# Residue replacements in a nanobody against nuclear transport factor 2

The target was nuclear transport factor 2 from *Kluyveromyces lactis*.

Target sequence: MSVDFSSLAQQFTEFYYNQFDSDRTQLGNLYREQSMLTFETTQLQGAKDIVEKLVSLPFQKVAHRITTLDAQPASPNGDVLVMITGDLLIDEEQNPQRFSQVFHLMPEGSSYYVYNDIFRLNYSA

Starting nanobody, numbered sequentially rather than by an antibody scheme: QLQLVESGGGLVQAGGSMRLSCAASRNINFYFMGWHRQAPGKQRELVAKIGRAFIIYADSVKGRFTISRDNTKNTVYLQMNSLKVEDTAVYYCAAYDLDTKETYWGQGTQVTVSS

Computed backbone of the complex, before any changes:
């Protein structure tokens, strides 16, 4: 089975951030009980706890802007690693925050879910 | 410009089923597609969104509604089962352009669920 992992990763990332930025309370469909999020060194497992963390973040408006996106197979089983760098525009703040994020996408039926998710703000000098 | 036309709405009894269709004026292969709804006095809310390999449902419709697409017909469907009075709303088809980041909307179709 061959998958165009670059196209998949691009479409996933757009899909994820479009949903995150519009209504992150609805992201639970993209995670499972075995999913893990590391958010700024805090580790959470399971769709419920992950979404609770994301909803708890202290902002009303956010926009993700992708600067770079890299993707490759994570294993021979069709799962995909995605690495993103970009900017977060939070509320009315003038200066965007740089971020890095890694998604590990696991196939499930005809779709994919996020098996691993690592998010880090990147501080500049 | 991409045009979206919804059809299939109407009156249905609670517990019933209804299928909405959204015909696009051109090829939808490169769009995320979705359904939103707006009940009287409320904000428009996501019902379902479908991409290439990803589908999201609002929590309130999971297990009852199914989104699908037929790219050969440039059509998106919403199968609605086990309808509740609270599903009463105008349902809008949406297309998200991956290149321009613009969202195109249909004019909406009314769904009314009677008890």
């Amino acid at each position: 089975m061959s998958v165009d992992f670059s196209s998949l990763a691009q479409q996933f990332t757009e899909f994820y951030y479009n949903q995150f930025d519009s209504d992150r309370t609805q992201l639970g469909n993209l995670y499972r009980e075995q999913s893990m999020l590391t958010f700024e060194t805090t580790q959470l497992q399971g769709a419920k706890d992950i979404v609770e963390k994301l909803v708890s973040l202290p902002f009303q408006k956010v926009a993700h802007r992708i600067t770079t996106l890299d993707a490759q197979p994570a294993s021979p089983n069709g799962d995909v690693l995605v690495m993103i760098t970009g900017d977060l525009l939070i509320d009315e703040e003038q200066n965007p925050q740089r971020f890095s994020q890694v998604f590990h996408l696991m196939p499930e039926g005809s779709s994919y879910y996020v098996y691993n998710d690592i998010f880090r703000l990147n501080y500049s000098a | 410009q991409l045009q979206l036309v919804e059809s299939g709405g109407g009156l249905v009894q609670a517990g019933g089923s209804m299928r909405l269709s959204c015909a696009a004026s051109r090829n939808i292969n490169f769009y995320f597609m979705g359904w939103h709804r707006q009940a009287p006095g409320k904000q428009r809310e996501l019902v379902a969104k479908i991409g290439r390999a990803f589908i999201i449902y609002a929590d309130s419709v999971k297990g009852r509604f199914t989104i699908s697409r037929d790219n050969t017909k440039n059509t998106v469907y919403l199968q609605m089962n086990s309808l509740k009075v609270e599903d009463t709303a105008v349902y809008y088809c949406a297309a998200y352009d991956l290149d321009t980041k613009e969202t195109y909307w249909g004019q909406g179709t009314q769904v009314t669920v009677s008890s």

Nothing was measured experimentally; all structures and binding effects were computed predictions.

## Trial 1: F32L, K49H and R52L

The binder's F32, in CDR1, lay against target E14 and F15. In CDR2, K49 touched target F15 and hydrogen-bonded to N18 and Q19, while R52 reached target S7 and Q11.

Placed in the starting design, F32L, K49H and R52L were predicted to be strongly unfavorable to binding and were dropped. No reliable pose emerged; perhaps too many contacts along the target's helix were disturbed at once.

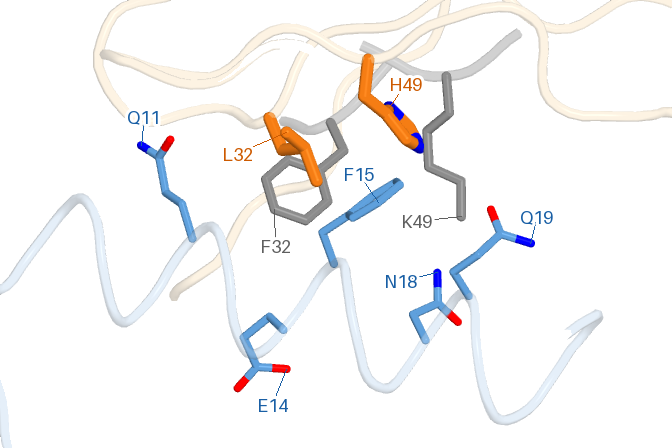
K49H and F32L, old side chains gray and new ones orange, with target Q11, E14, F15, N18 and Q19 in blue. Dashes in these pictures mark polar contacts in a single prediction; the description keeps to bonds found in a majority of the models.

## Trial 2: I56S and Y96N

I56 in CDR2 sat among target F15, Q19, N29 and L30, while Y96 in CDR3 grazed target N18.

I56S with Y96N was computed to be very unfavorable for binding, so the starting design stayed. The complex could not be modelled confidently. Serine may have left the nonpolar patch uncovered, though Y96N could equally have been responsible.

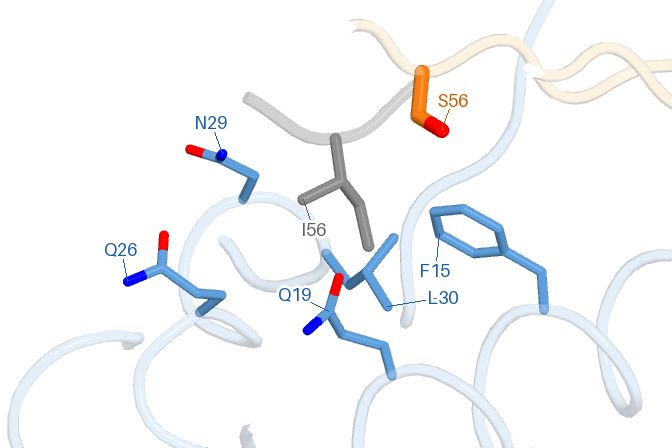
I56S beside target F15, Q19, Q26, N29 and L30.

## Trial 3: N29D, Y31G and I55Q

The binder's N29 and Y31, in CDR1, had no persistent contacts, and I55 in CDR2 only brushed target F15, N29 and S111.

Predicted binding after N29D, Y31G and I55Q improved greatly, making this the running best. The new residues still made little or no contact. However, binder A53 traded its backbone hydrogen bond to target S111 for one to the Y112 backbone, and binder L98 met target E14. I suspect an indirect effect on loop conformation.

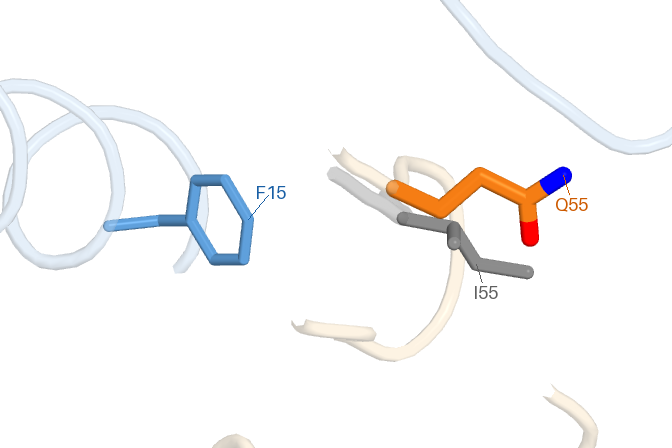
I55Q near target F15.

## Trial 4: A53K and F54I

In CDR2, A53 rested on target Y112, and F54 contacted target L8, Q11, F12 and F15.

There was reason to expect that A53K with F54I made binding neither stronger nor weaker, and the pair was not kept. K53 preserved the backbone bond and added target L8 and S111, while I54 touched target F12, F15 and L30. This hydrophobic patch apparently accepted an aliphatic side chain, unless opposing effects cancelled.

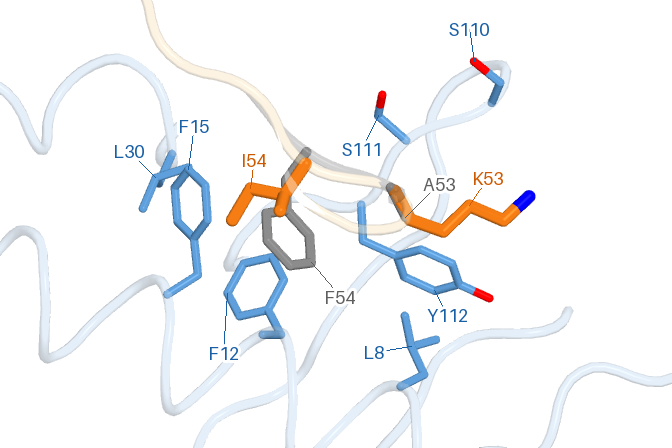
F54I and A53K among target L8, F12, F15, L30 and Y112.

## Trial 5: G31A, G51A and A53K

G31 in CDR1 had no lasting contact; in CDR2, G51 skimmed target F15 and A53 held target Y112.

G31A, G51A and A53K left the modelled binder about as potent as the running best, which stayed. A51 now pressed against target F15 and K53 reached target L8, but the extra packing seemed to add little.

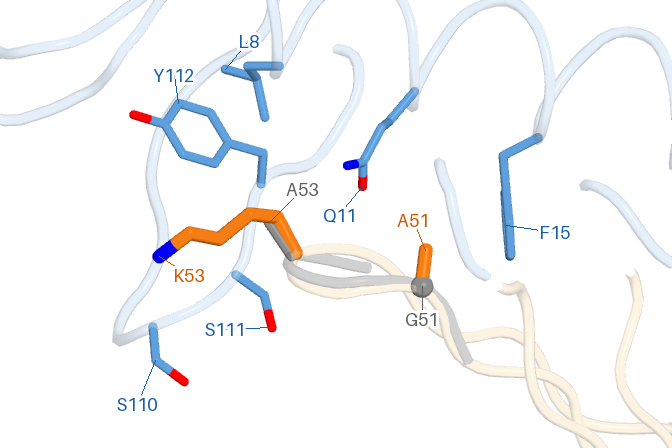
A53K and G51A with target L8, F15 and Y112.

## Trial 6: A53K and L98R

A53 lay on target Y112, and L98 in CDR3 against target Q11 and E14.

In the running best, A53K and L98R appeared favorable to predicted binding, and both were carried forward. K53 again reached target L8. R98 kept leucine's contacts and took over a salt bridge to target E14 from binder K101, while binder R52 regained its hydrogen bond to target S7. Arginine plausibly suited the acidic E14, although neither replacement was tested alone.

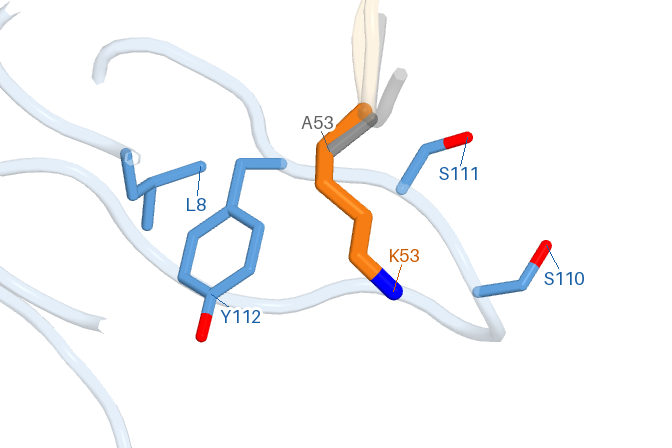
A53K beside target L8, S110, S111 and Y112.

## Trial 7: R52N, F54Y and R98H

R52 formed a salt bridge with target D4 and contacted S7 and Q11. Binder F54 nestled among target L8, F12, F15, L30 and Y112, and binder R98 paired with target E14.

R52N, F54Y and R98H were computed to be highly unfavorable for binding and were discarded. N52 hydrogen-bonded to target Q11, Y54 to the target's L8 backbone, and H98 to target E14. Losing both arginine salt bridges, or placing a hydroxyl in nonpolar surroundings, may have outweighed these bonds.

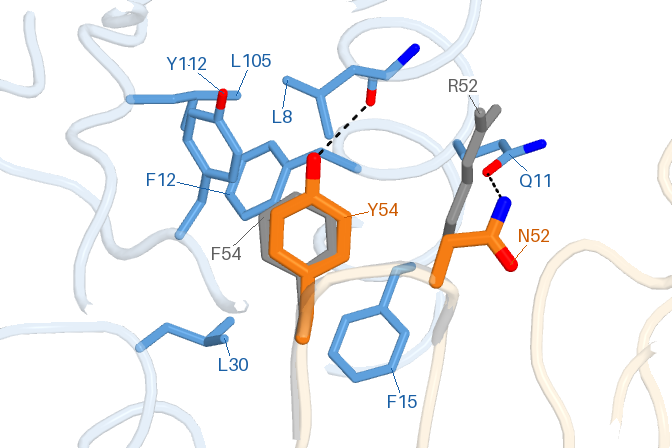
F54Y and R52N with target L8, Q11, F12, F15 and Y112.

## Trial 8: I56Y and Y96N

I56 touched target F15, Q19, Q26, N29 and L30, and binder Y96 now leaned on target E14.

Predicted binding after I56Y and Y96N fell sharply, leaving the running best in place. There was no trustworthy pose to inspect. Position 56 may need a medium-sized hydrophobic residue, but both its replacements came with Y96N, so the cause remained ambiguous.

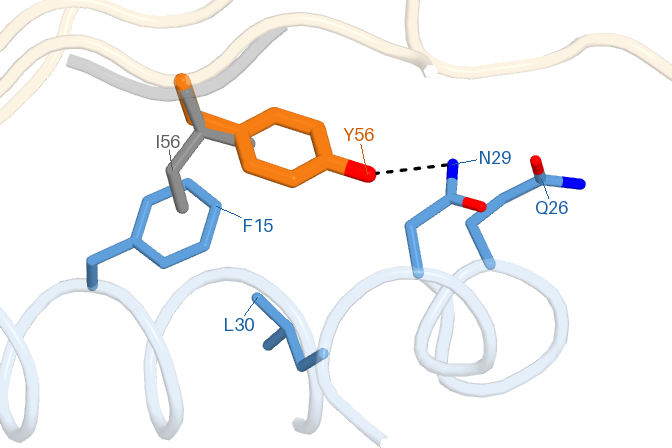
I56Y near target F15, Q26, N29 and L30, with the old binder overlaid on the new pose.

## Trial 9: F32I, G51A and K53A

F32 covered target F15 and N18, G51 grazed target F15, and K53 contacted target L8 and Y112.

F32I, G51A and K53A were expected to make binding much weaker and were not adopted. I32 kept the same partners and A51 met target F15, but A53 made only a backbone hydrogen bond to target S111. Both alanines had been tolerated in other combinations, so I suspect the lost aromatic ring, without proof.

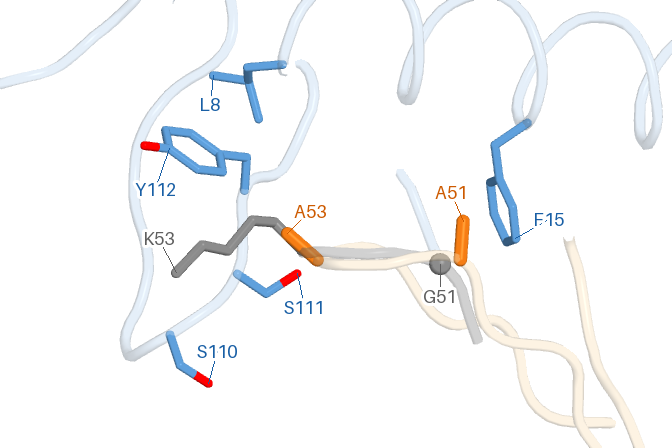
K53A and G51A beside target L8, F15, S111 and Y112.

## Trial 10: K49S and K53H

In CDR2, K49 touched target F15 and hydrogen-bonded to N18 and Q19, while K53 held target L8 and Y112.

The prediction suggested that K49S and K53H might render the binder slightly more potent, and this became the running best. The pose shifted: S49 retained only target F15, and H53 lay against target V3 and L8. Binder L46 and R52 gained backbone hydrogen bonds to target Q26 and Q11, respectively, perhaps compensating for the lost bonds.

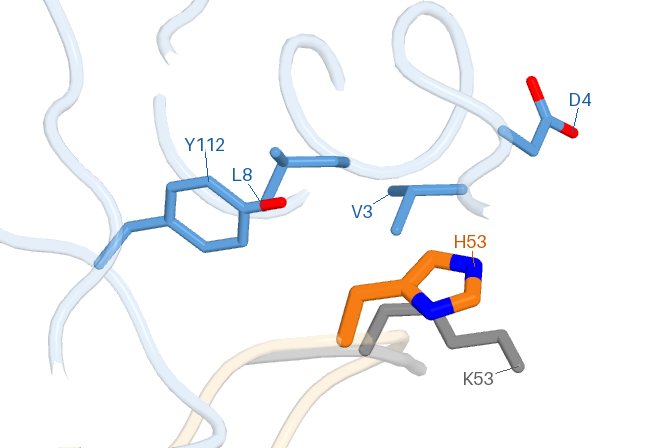
K53H near target V3, D4, L8 and Y112, with the old binder overlaid on the new pose.

## Trial 11: H53N and Q55V

H53 touched target V3 and L8. Nearby in CDR2, Q55 hydrogen-bonded to target S110 and, through backbone, to S111.

Placed in the running best, H53N and Q55V seemed unfavorable to predicted binding and were dropped. N53 kept only target V3, and V55 only the bond to target S111. Reduced packing, the missing S110 bond, or both could explain this.

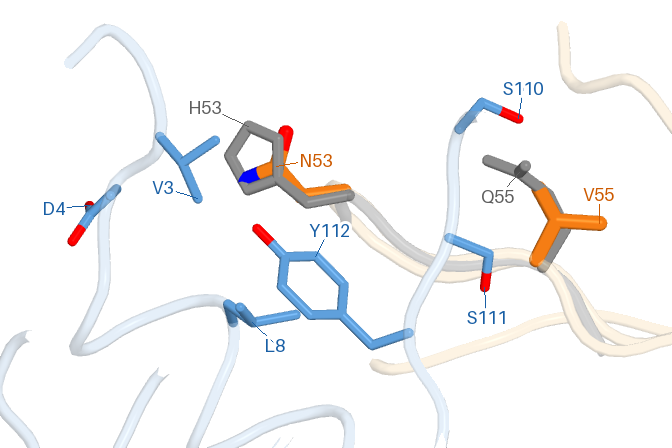
H53N and Q55V with target V3, L8, S110 and S111.

## Trial 12: F54L and R98L

F54 sat against target L8, Q11, F12 and F15, and binder R98 bridged to target E14.

F54L with R98L was roughly neutral for computed binding, so the running best stood. L54 lost only target L8, while L98 lay on target Q10 and E14 without a salt bridge. New hydrogen bonds, from binder F30 and G31 to target Q11 and from binder H53 to target S7, may have compensated.

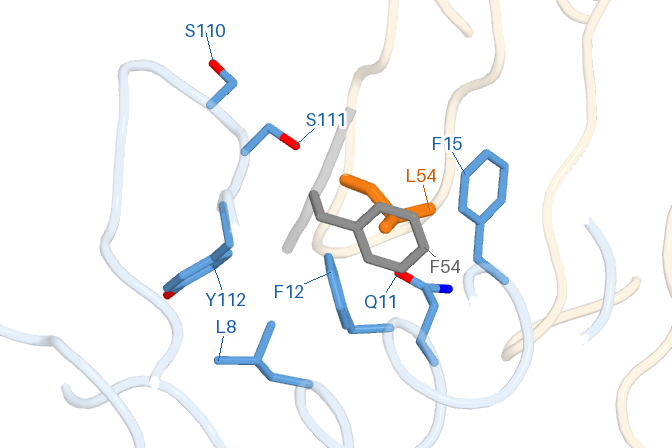
F54L among target L8, Q11, F12 and F15.

## Trial 13: H53I, F54Y and Y57L

Within CDR2, H53 touched target V3 and L8, F54 occupied the patch around target F12, and Y57 brushed target N29.

Modelled binding after H53I, F54Y and Y57L was greatly reduced, and none was kept. I53 moved to target S7, Y54 stayed in the patch, and L57 had no stable contact. Tyrosine at 54 again accompanied a large loss, hinting that its hydroxyl fitted poorly, though it was never isolated.

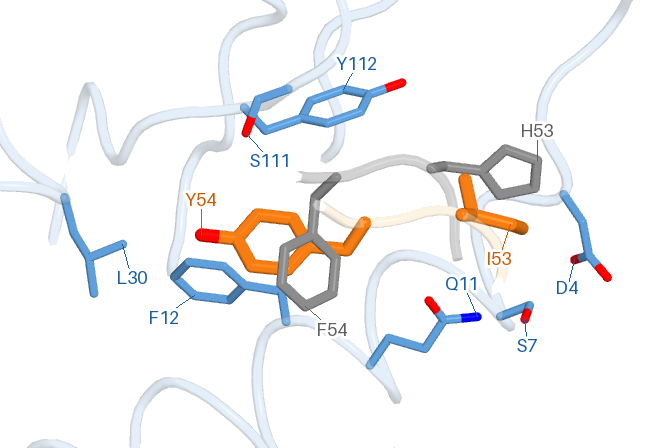
F54Y and H53I beside target S7, Q11, F12 and Y112.

## Trial 14: G31S, H53V and Q55T

G31 barely reached target Q11, H53 rested on target V3 and L8, and Q55 bonded to target S110 and S111.

There was reason to expect much weaker binding with G31S, H53V and Q55T, so the running best remained. S31 hydrogen-bonded to target E14 and V53 kept histidine's partners, but T55 lost target S110. These modest changes did not explain so large a drop.

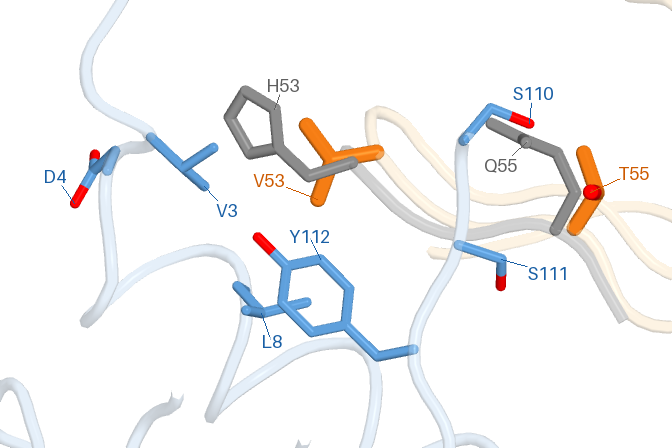
H53V and Q55T near target V3, L8, S110 and S111.

## Trial 15: F32Q and Y96H

F32 in CDR1 covered target E14, F15 and N18, and Y96 in CDR3 touched target E14.

F32Q and Y96H were predicted to render the binder far less potent than the running best and were rejected. In a shifted pose, Q32 touched target F15 and hydrogen-bonded to N18, while H96 stayed on target E14. The more polar pair probably covered this helix face less well.

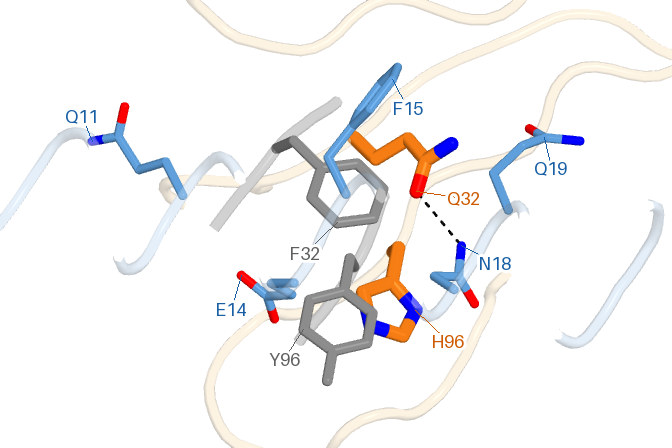
F32Q and Y96H with target E14, F15 and N18.

## What the target wants from a binder

The overall best came from trial 10 and carried N29D, Y31G, K49S, A53H, I55Q and L98R. It had a confidently modelled interface and far better predicted binding than the start.

Final sequence: QLQLVESGGGLVQAGGSMRLSCAASRNIDFGFMGWHRQAPGKQRELVASIGRHFQIYADSVKGRFTISRDNTKNTVYLQMNSLKVEDTAVYYCAAYDRDTKETYWGQGTQVTVSS

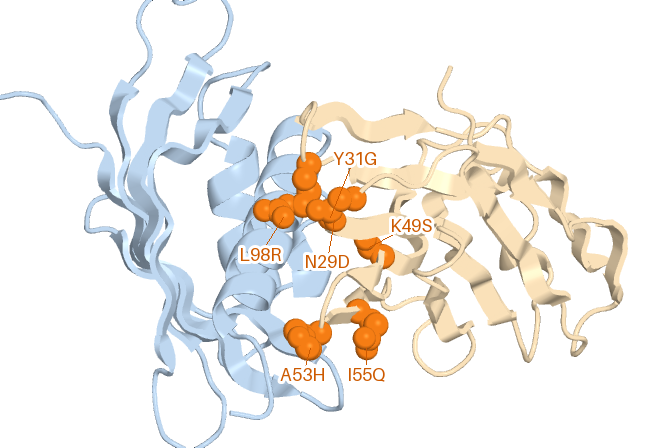
The final complex, target pale blue and binder pale orange, with side chains that differ from the start as orange spheres.

Because replacements always came in groups, individual preferences remain inferences. The predictions favored hydrophobic cover around target L8, F12, F15 and L30, supplied by binder F32, F54 and I56. Leucine or isoleucine appeared tolerable at 54. At the edges, they favored binder H53 against target V3 and L8, and binder Q55 reaching target S110.

Near target E14, they favored binder Y96 and R98, although the salt bridge appeared dispensable. Small residues suited binder positions 31 and 49.

The combinations to avoid were those that replaced binder F32, R52, I56 or Y96, shortened Q55, or put tyrosine at 54. Added hydrogen bonds were no guarantee of better predicted binding.